Changing a nanobody against a Pseudomonas DUF3887 protein

Our target is a DUF3887 domain-containing protein from Pseudomonas, or possibly one domain of it: MKLAVGVTCAMLLAMTSLARAEHLEGQVREAIEAAMQGECSEVLSTMVKASCEGQIDRMTQALSQLGPLASVEFKGNEDTPSGSAEVYQATHANGKMLWLAIKAPSGKLSMFWSPGPQ

The starting nanobody, numbered sequentially along its chain, is: EVQLVESGGGLVQPGGSLRLSCAASGFTFSDYGIAWFRQAPGKEREFVAESYTSDRTKYGASVVGRFTMSRDDSKNTVYLQMNSLRAEDTAVYYCAAGDKRLFFGPYVYWGQGTLVTVSS

Modelled complex:
């Protein structure tokens, strides 16, 4: 008895769609690099950019202690009240930091935040 | 339950002054950075000022030099002194709280807002 054949096909398509990481590495890198320069990147949605403006001096100071950014690596998805966020690990010369990001239909980041250095 | 309640909005002439207050309850106030945002009709919400500690305040470019924020952790209250008001300062002003323990985090608590109208 093979009820799984039809269900497996539909589930595999849904799983491959959900498991396929969105290509936010570039946007996340741009936002981090802008923050290291004291700027809130235009890749951020209006509300996230406004939040960034309030926090930017602390962000820049903390990021400068981590040194130059070497890489940004997709680590998976995490469910949040705002939806499924992509998790990225930013590797700097002196440490690592996780970032959570959600891309809005506009193409801008509607979520971009971090629990802090790892 | 968490509450942020703004007060002190009203009608003022250009060049005038207003003092806004935001009273907070239901959370450990010293664990949070408190910020002011504003939203003019038909516009997106704009950052105005944030008090991270009593000695660390950041201002938005449009208000720096005119607005002064202060924070009183013992009273769970922040204040926004608005001087040299202009027509473009007309907006609903919101206070919001963000968790200091996050490196960069969302503002998770918001007040209902207080209206400031700058008009001749």
């Amino acid at each position: 008895m093979k009820l799984a054949v039809g269900v497996t096909c539909a589930m595999l398509l849904a799983m491959t769609s959900l498991a396929r990481a969105e290509h936010l590495e570039g946007q996340v890198r741009e936002a981090i690099e802008a923050a290291m320069q004291g700027e809130c990147s235009e890749v951020l949605s209006t509300m996230v950019k406004a939040s960034c403006e309030g926090q930017i001096d602390r962000m820049t100071q903390a990021l400068s202690q981590l040194g130059p950014l070497a890489s940004v690596e997709f680590k998976g998805n995490e469910d949040t009240p705002s939806g499924s966020a992509e998790v990225y690990q930013a590797t700097h010369a002196n440490g690592k930091m996780l970032w959570l990001a959600i891309k809005a239909p506009s193409g801008k980041l509607s979520m971009f935040w971090s629990p802090g250095p790892q | 339950e968490v509450q942020l309640v703004e007060s002190g909005g009203g009608l003022v002439q250009p060049g005038g002054s207003l003092r806004l207050s935001c009273a907070a309850s239901g959370f450990t106030f010293s664990d949070y950075g408190i910020a002011w945002f504003r939203q003019a009709p038909g516009k997106e919400r704009e950052f105005v000022a944030e008090s991270y500690t009593s000695d660390r305040t950041k201002y938005g470019a449009s208000v720096v030099g005119r607005f002064t924020m202060s924070r009183d952790d013992s009273k769970n209250t922040v204040y926004l002194q608005m001087n040299s008001l202009r027509a473009e300062d007309t907006a609903v002003y919101y206070c919001a709280a963000g968790d200091k323990r996050l490196f960069f985090g969302p503002y998770v608590y918001w007040g209902q807002g207080t209206l400031v109208t700058v008009s001749s």

All structures and outcomes here are computed, so every gain or loss is a prediction and not a measured affinity.

We begin with G98R+F103I, in the binder's CDR3. G98 has no steady contact, while F103 lies against target A62, L63, M97, W99 and G116, and its backbone hydrogen-bonds to target S114. The result is a predicted gain, and this variant becomes the current lead. R98 now reaches target Q55, and the smaller I103 keeps A62 and G116. The contacts don't readily explain the gain, since R98 sits near the like charge of target R58, and binder E50 loses its salt bridge to that arginine.

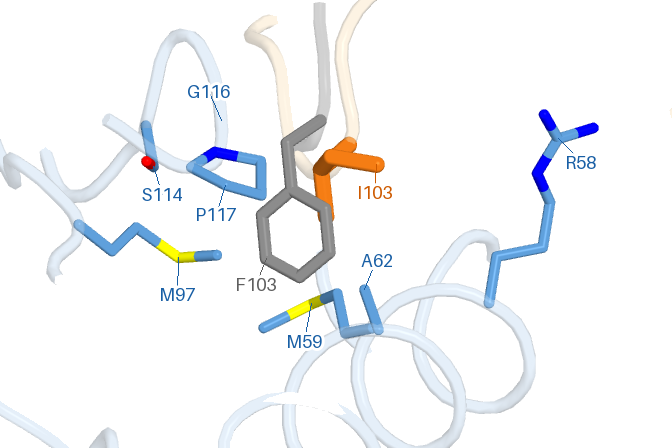
F103I near target A62, M97 and G116, with the old side chain in gray, the new one in orange and target residues in blue. These views use one predicted model apiece and draw its polar contacts as dashes; the discussion ignores those that don't recur across predictions.

Next is Y52K+K100W. Binder Y52, in CDR2, rests against target R58 and hydrogen-bonds to the backbone of target G54, while binder K100 only grazes R58. The modelled interaction gets weaker, so we keep the lead. The variant has no reliable placement, and thus no new contacts to read. Losing the tyrosine's contacts may matter, as may the bulk of tryptophan.

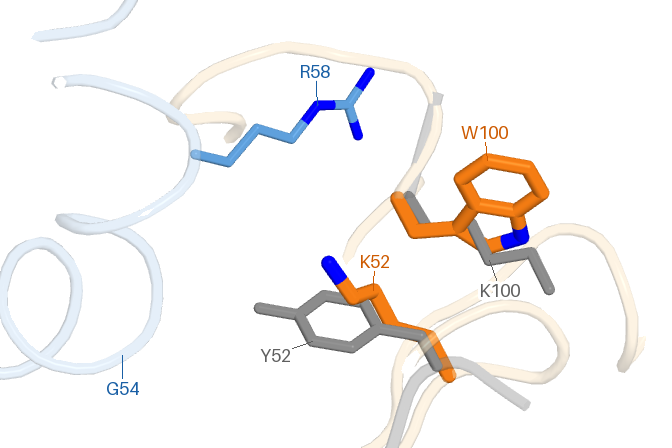
Y52K+K100W with target G54 and R58.

Now take G105D alone. This CDR3 glycine makes a backbone hydrogen bond to target Q55. The change is predicted to destabilize the complex greatly, and the binding mode becomes uncertain. Glycine fits tight spaces and allows unusual backbone angles, so aspartate probably crowds the site or distorts the loop.

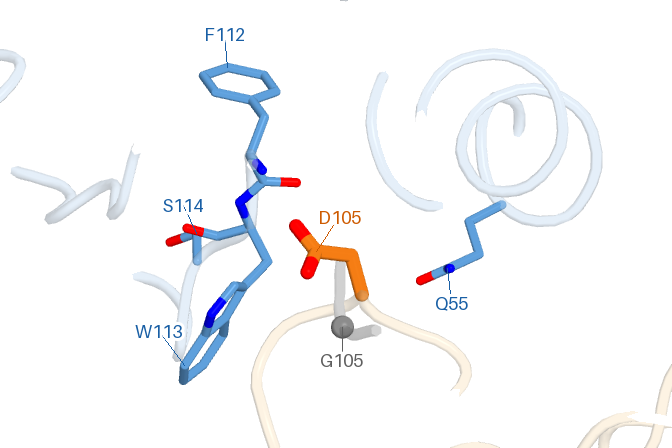
G105D overlaid on the lead's pose, near target Q55 and W113.

I103D+F104T changes two neighbours in CDR3. I103 touches target A62 and G116. F104 nestles among target S51, C52, Q55, M59, W99, F112 and W113, and its backbone bonds to that of target S114. We get a large predicted loss, with no dependable pose. The likely trouble is that small polar side chains cover a mostly hydrophobic surface poorly.

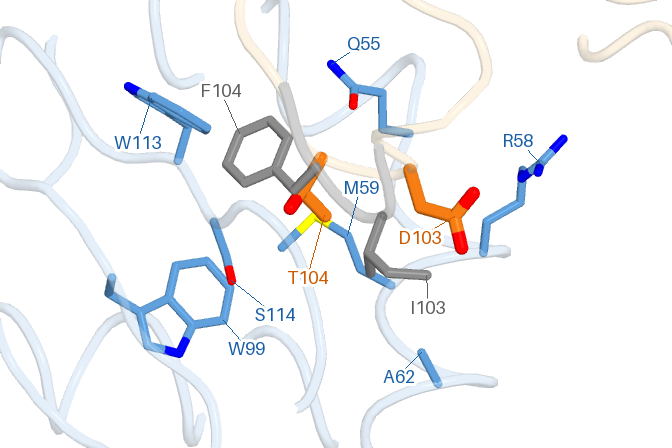
I103D+F104T overlaid on the lead's pose, near target M59, A62 and W99.

With Y52L+Y107R, we replace two binder tyrosines, one at target G54 and R58, the other in CDR3 against target S51. The modelled interaction gets much weaker, and the binder finds no settled position. Leucine cannot make a side-chain hydrogen bond, and arginine puts a charge where a ring meets the target's helix. Either could be responsible.

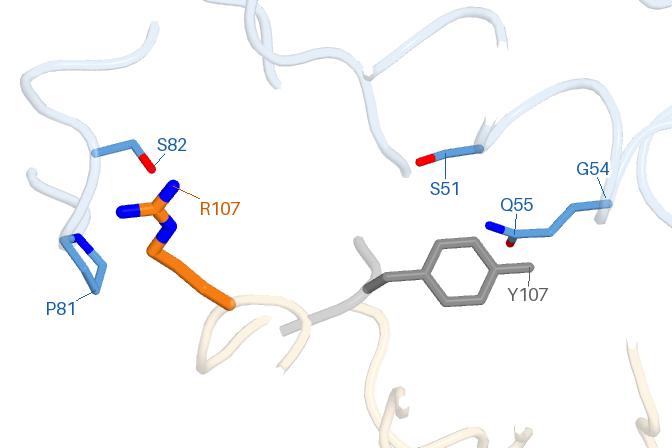
Y107R overlaid on the lead's pose, near target S51, G54 and Q55.

In Y52W+F104K, the binder exchanges the tyrosine beside target R58 and the phenylalanine in the pocket lined by target M59, W99 and F112. This is predicted to destabilize the complex severely. No trustworthy structure emerges, but burying a lysine among hydrophobic residues is usually costly, and tryptophan may add a problem of fit.

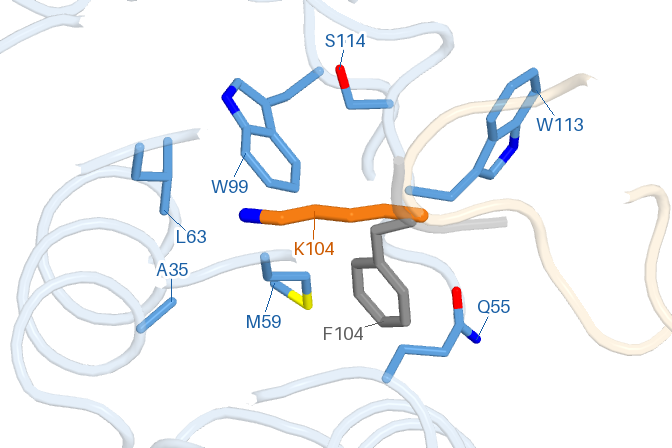
F104K overlaid on the lead's pose, near target M59, L63 and W99.

K58S+F104W pairs another change in that pocket with one at binder K58, a CDR2 residue that forms a salt bridge with target D57. A predicted loss follows, and the placement is unclear. Serine cannot supply the charge, and tryptophan, though aromatic, may be too large for the space.

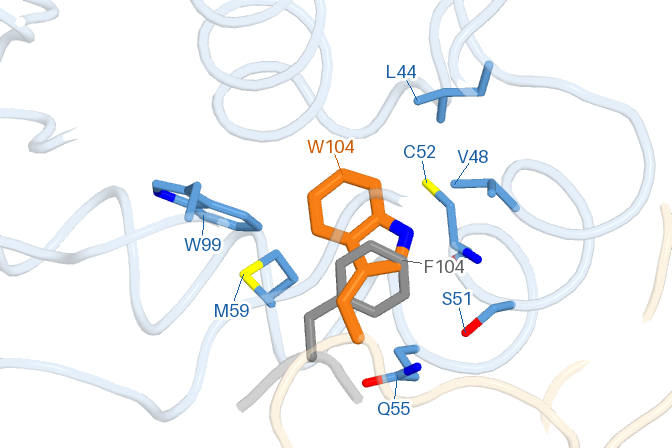
F104W among target V48, C52, M59 and W99.

Then comes Y52P+R98G, replacing the binder's tyrosine at target G54 and R58 and its arginine at target Q55. The modelled interaction weakens, leaving no reliable pose. Both side-chain contacts are presumably gone, and proline may also bend CDR2, so this doesn't tell us what R98 is worth by itself.

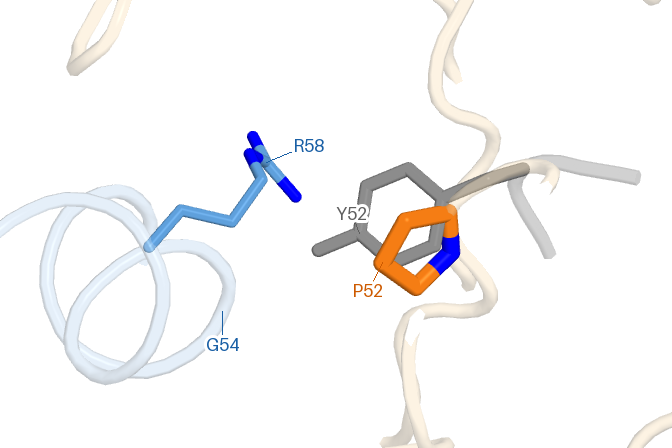
Y52P with target G54 and R58.

Consider F104T+P106L, both in CDR3. F104 fills the target's pocket, and P106 leans on target W113. Here the predicted loss is large and the pose unresolved. Threonine probably leaves much of the pocket empty, which would hide any effect of the leucine.

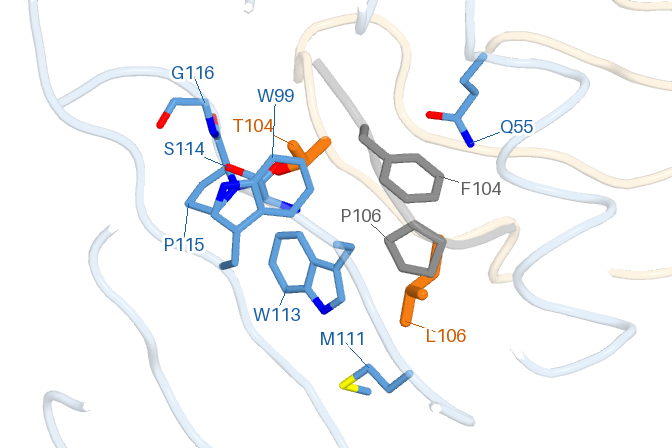
F104T+P106L overlaid on the lead's pose, near target W99, M111 and W113.

K58N+P106I keeps F104, and changes the binder's lysine paired with target D57 and its proline against target W113. The modelled interaction becomes far weaker, with no convincing arrangement of the chains. Neutral asparagine cannot form the salt bridge, and isoleucine, which branches close to the backbone, may sit awkwardly in the loop.

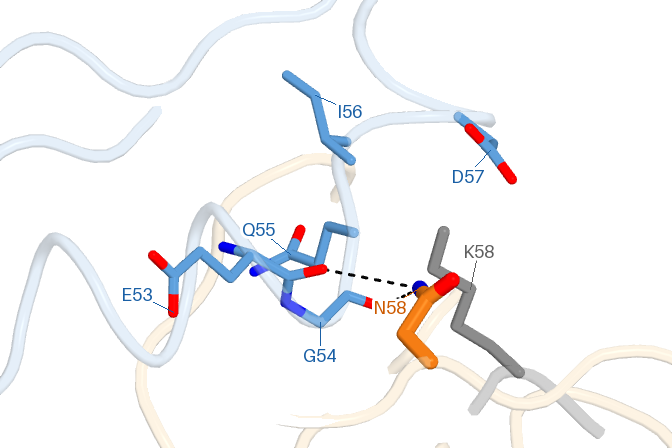
K58N near target E53, G54 and D57.

In F104Y+Y107D, the binder's pocket ring acquires a hydroxyl, and its ring on target S51 becomes an acid. The pair is predicted to destabilize the complex greatly. Without a credible pose we can only infer why: the hydroxyl may lack a partner in the pocket, and aspartate gives up a broad aromatic surface.

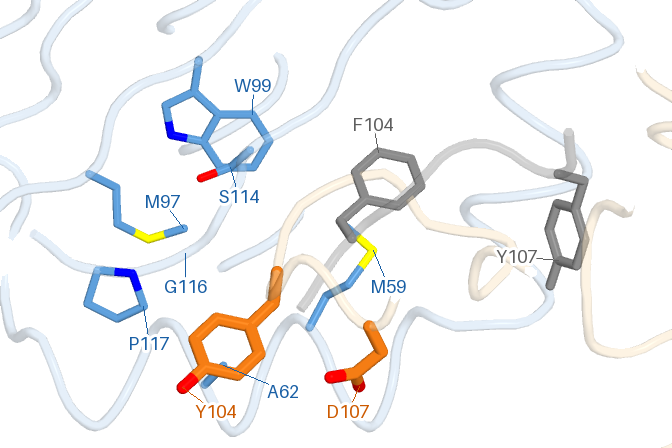
F104Y+Y107D with target M59, M97 and W99.

K58V changes only the binder lysine that pairs with target D57. It gives a predicted loss and an uncertain placement. Because this change stands alone, we can say that lysine is preferred over valine here, most likely for its salt bridge. That reading also fits the serine and asparagine variants.

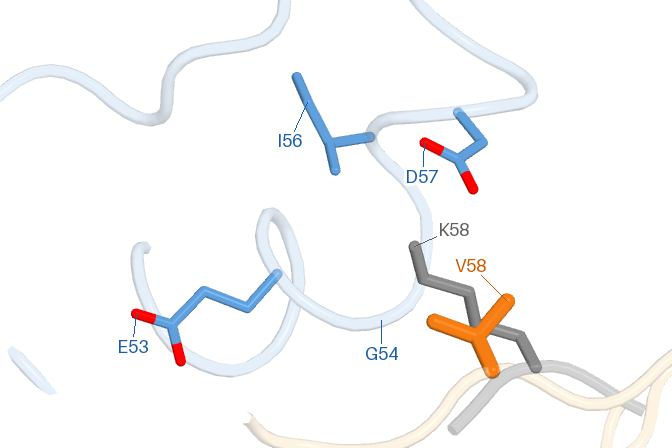
K58V near target E53 and D57.

We turn to K100Q+F104I. Binder K100 brushes target R58, while F104 sits deep against target M59, W99 and F112. The modelled interaction gets much weaker, and no pose stands out. F104I is the likelier cause, given how much more that position touches, and this would suggest that the pocket needs shape as well as hydrophobicity.

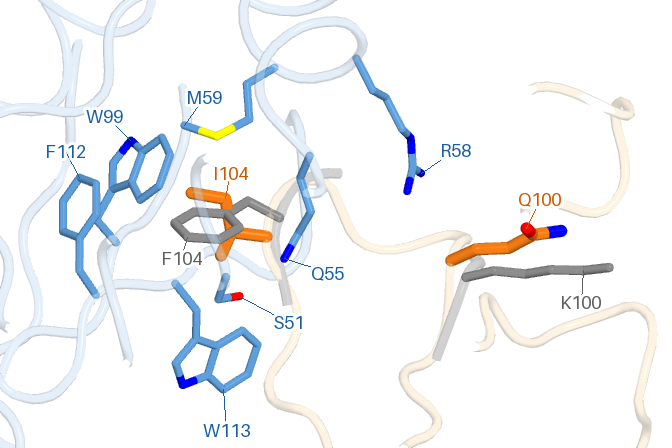
K100Q+F104I with target R58, M59, W99 and F112.

Y107F removes just the hydroxyl from the binder ring lying on target S51. The predicted gain is large, and this becomes the current lead. F107 itself makes only light contact with target A50 and S51, but its surroundings shift. Binder Y52 gains a hydrogen bond to target Q55, and binder R98 meets target S51 and bonds to its backbone. Meanwhile, I103 loses target A62, and F104 loses target S51 and its backbone bond to S114. Perhaps dropping the hydroxyl lets the loop settle better against the helix.

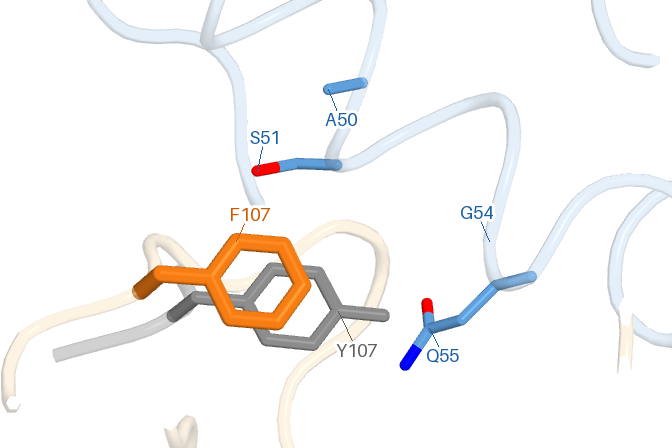
Y107F near target A50, S51 and Q55.

On that background we try G33A+L102P. G33, in CDR1, has no steady contact. L102, in CDR3, lies against target W113 and makes a backbone hydrogen bond to target Q55. The pair is predicted to stabilize the complex substantially, and both changes join the lead. A33 still has no steady contact, and P102 just skims target R58, S114 and P115. Elsewhere, binder F37, F47 and E50 pick up target S51, A50 and G54 respectively, while the new hydrogen bonds from Y52 and R98 disappear. Both changes restrict backbone motion, so they may help hold the loops in a binding shape, though we cannot divide the credit.

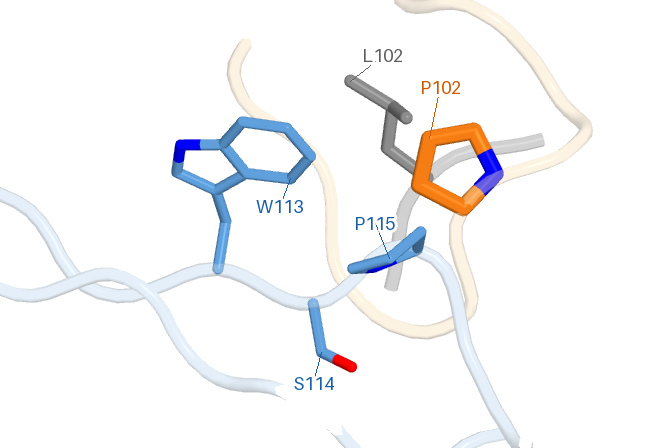
L102P beside target W113, S114 and P115.

Now we make Y52R+P106M. In the current lead, binder Y52 touches and hydrogen-bonds to target R58, and P106 rests on target W113. The modelled interaction gets stronger, and we carry both forward. M106 reaches target V48 and M111, while R52 lies against target R58 despite their like charges. Binder P102 gains a backbone hydrogen bond to R58, and binder R98 is no longer close to that charge. Flexible methionine plausibly finds hydrophobic surface that proline misses. The earlier leucine and isoleucine came with other changes, so they offer no clean comparison.

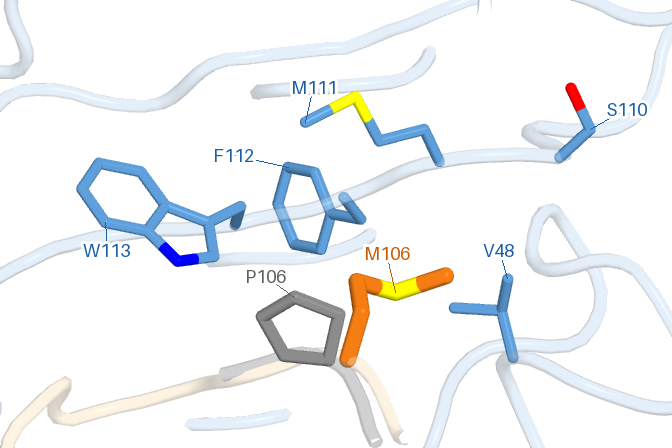
P106M near target V48, M111 and W113.

R52V+F104L replaces the binder's arginine against target R58 and its pocket phenylalanine, which now also touches target V48. We see a large predicted loss, with no secure placement, so the lead stays. Valine may be too short to reach R58, and leucine lacks the flat ring that seems to suit the pocket.

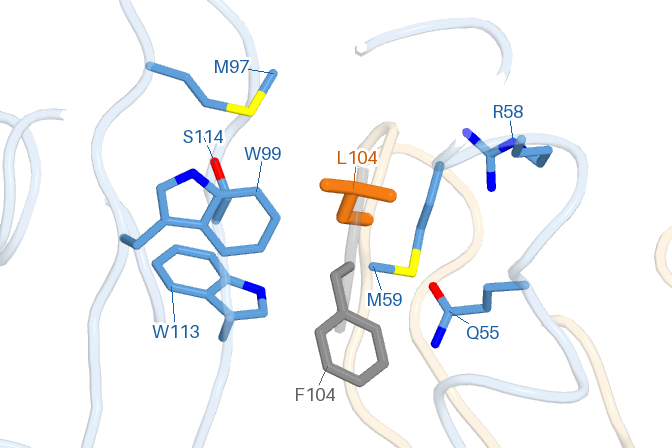
F104L among target M59, M97 and W99.

E50K+F104Y reverses the charge of a CDR2 residue touching target G54 and adds a hydroxyl to the binder ring beside target M59 and W99. The modelled interaction is far weaker, and the pose is again uncertain. Lysine would add positive charge to a region already holding binder R52 and target R58, and the hydroxyl may be poorly tolerated in the pocket.

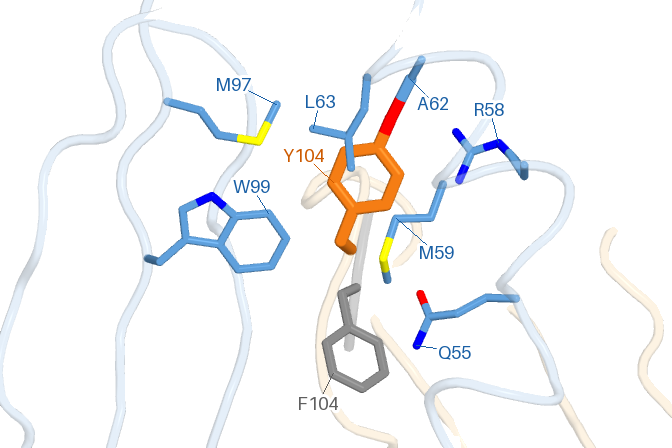
F104Y among target M59, L63 and W99.

The best design overall is therefore the lead carrying G33A+Y52R+G98R+L102P+F103I+P106M+Y107F. It has a confidently modelled interface and a large predicted gain over the start.

Its sequence is: EVQLVESGGGLVQPGGSLRLSCAASGFTFSDYAIAWFRQAPGKEREFVAESRTSDRTKYGASVVGRFTMSRDDSKNTVYLQMNSLRAEDTAVYYCAARDKRPIFGMFVYWGQGTLVTVSS

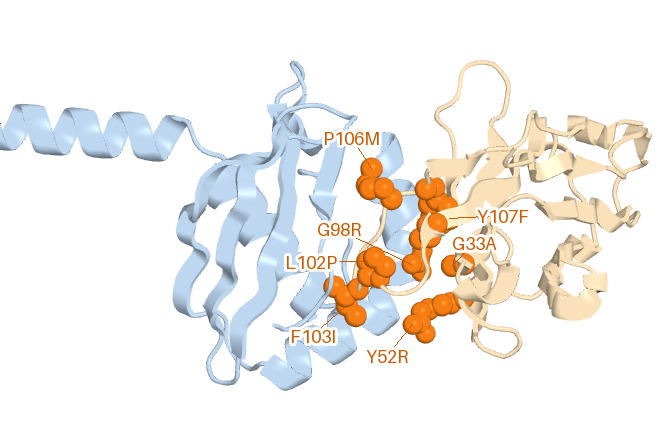
The whole final complex, with the target in pale blue, the binder in pale orange and side chains that differ from the start as orange spheres.

So what does this target want from a binder? The predictions favor a largely hydrophobic CDR3, centred on F104 in the pocket formed by target V48, C52, M59, W99 and F112. Every variant replacing that phenylalanine brings a predicted loss, although each also carries a second change. Around it, they favor backbone hydrogen bonds from binder I103 and F104 to target S114, from G105 to target Q55, and from P102 to target R58. Phenylalanine is preferred over tyrosine at binder position 107, and the best design adds methionine at 106, reaching target V48 and M111, along with the backbone-restricting A33 and P102.

Outside that loop, the predictions favor lysine at binder position 58, opposite target D57, and accept tyrosine or arginine at 52, against target R58. The framework contributes too, though it is never varied: binder F37 and F47 cover the helix around target A50, binder E44 meets target T46, and binder R45 and W110 meet target M47. The things to avoid, on these predictions, are removing the salt bridge to target D57, altering the ring at binder position 104, and putting charged side chains at binder positions 103 to 105 or 107, with aspartate at 105 the clearest case.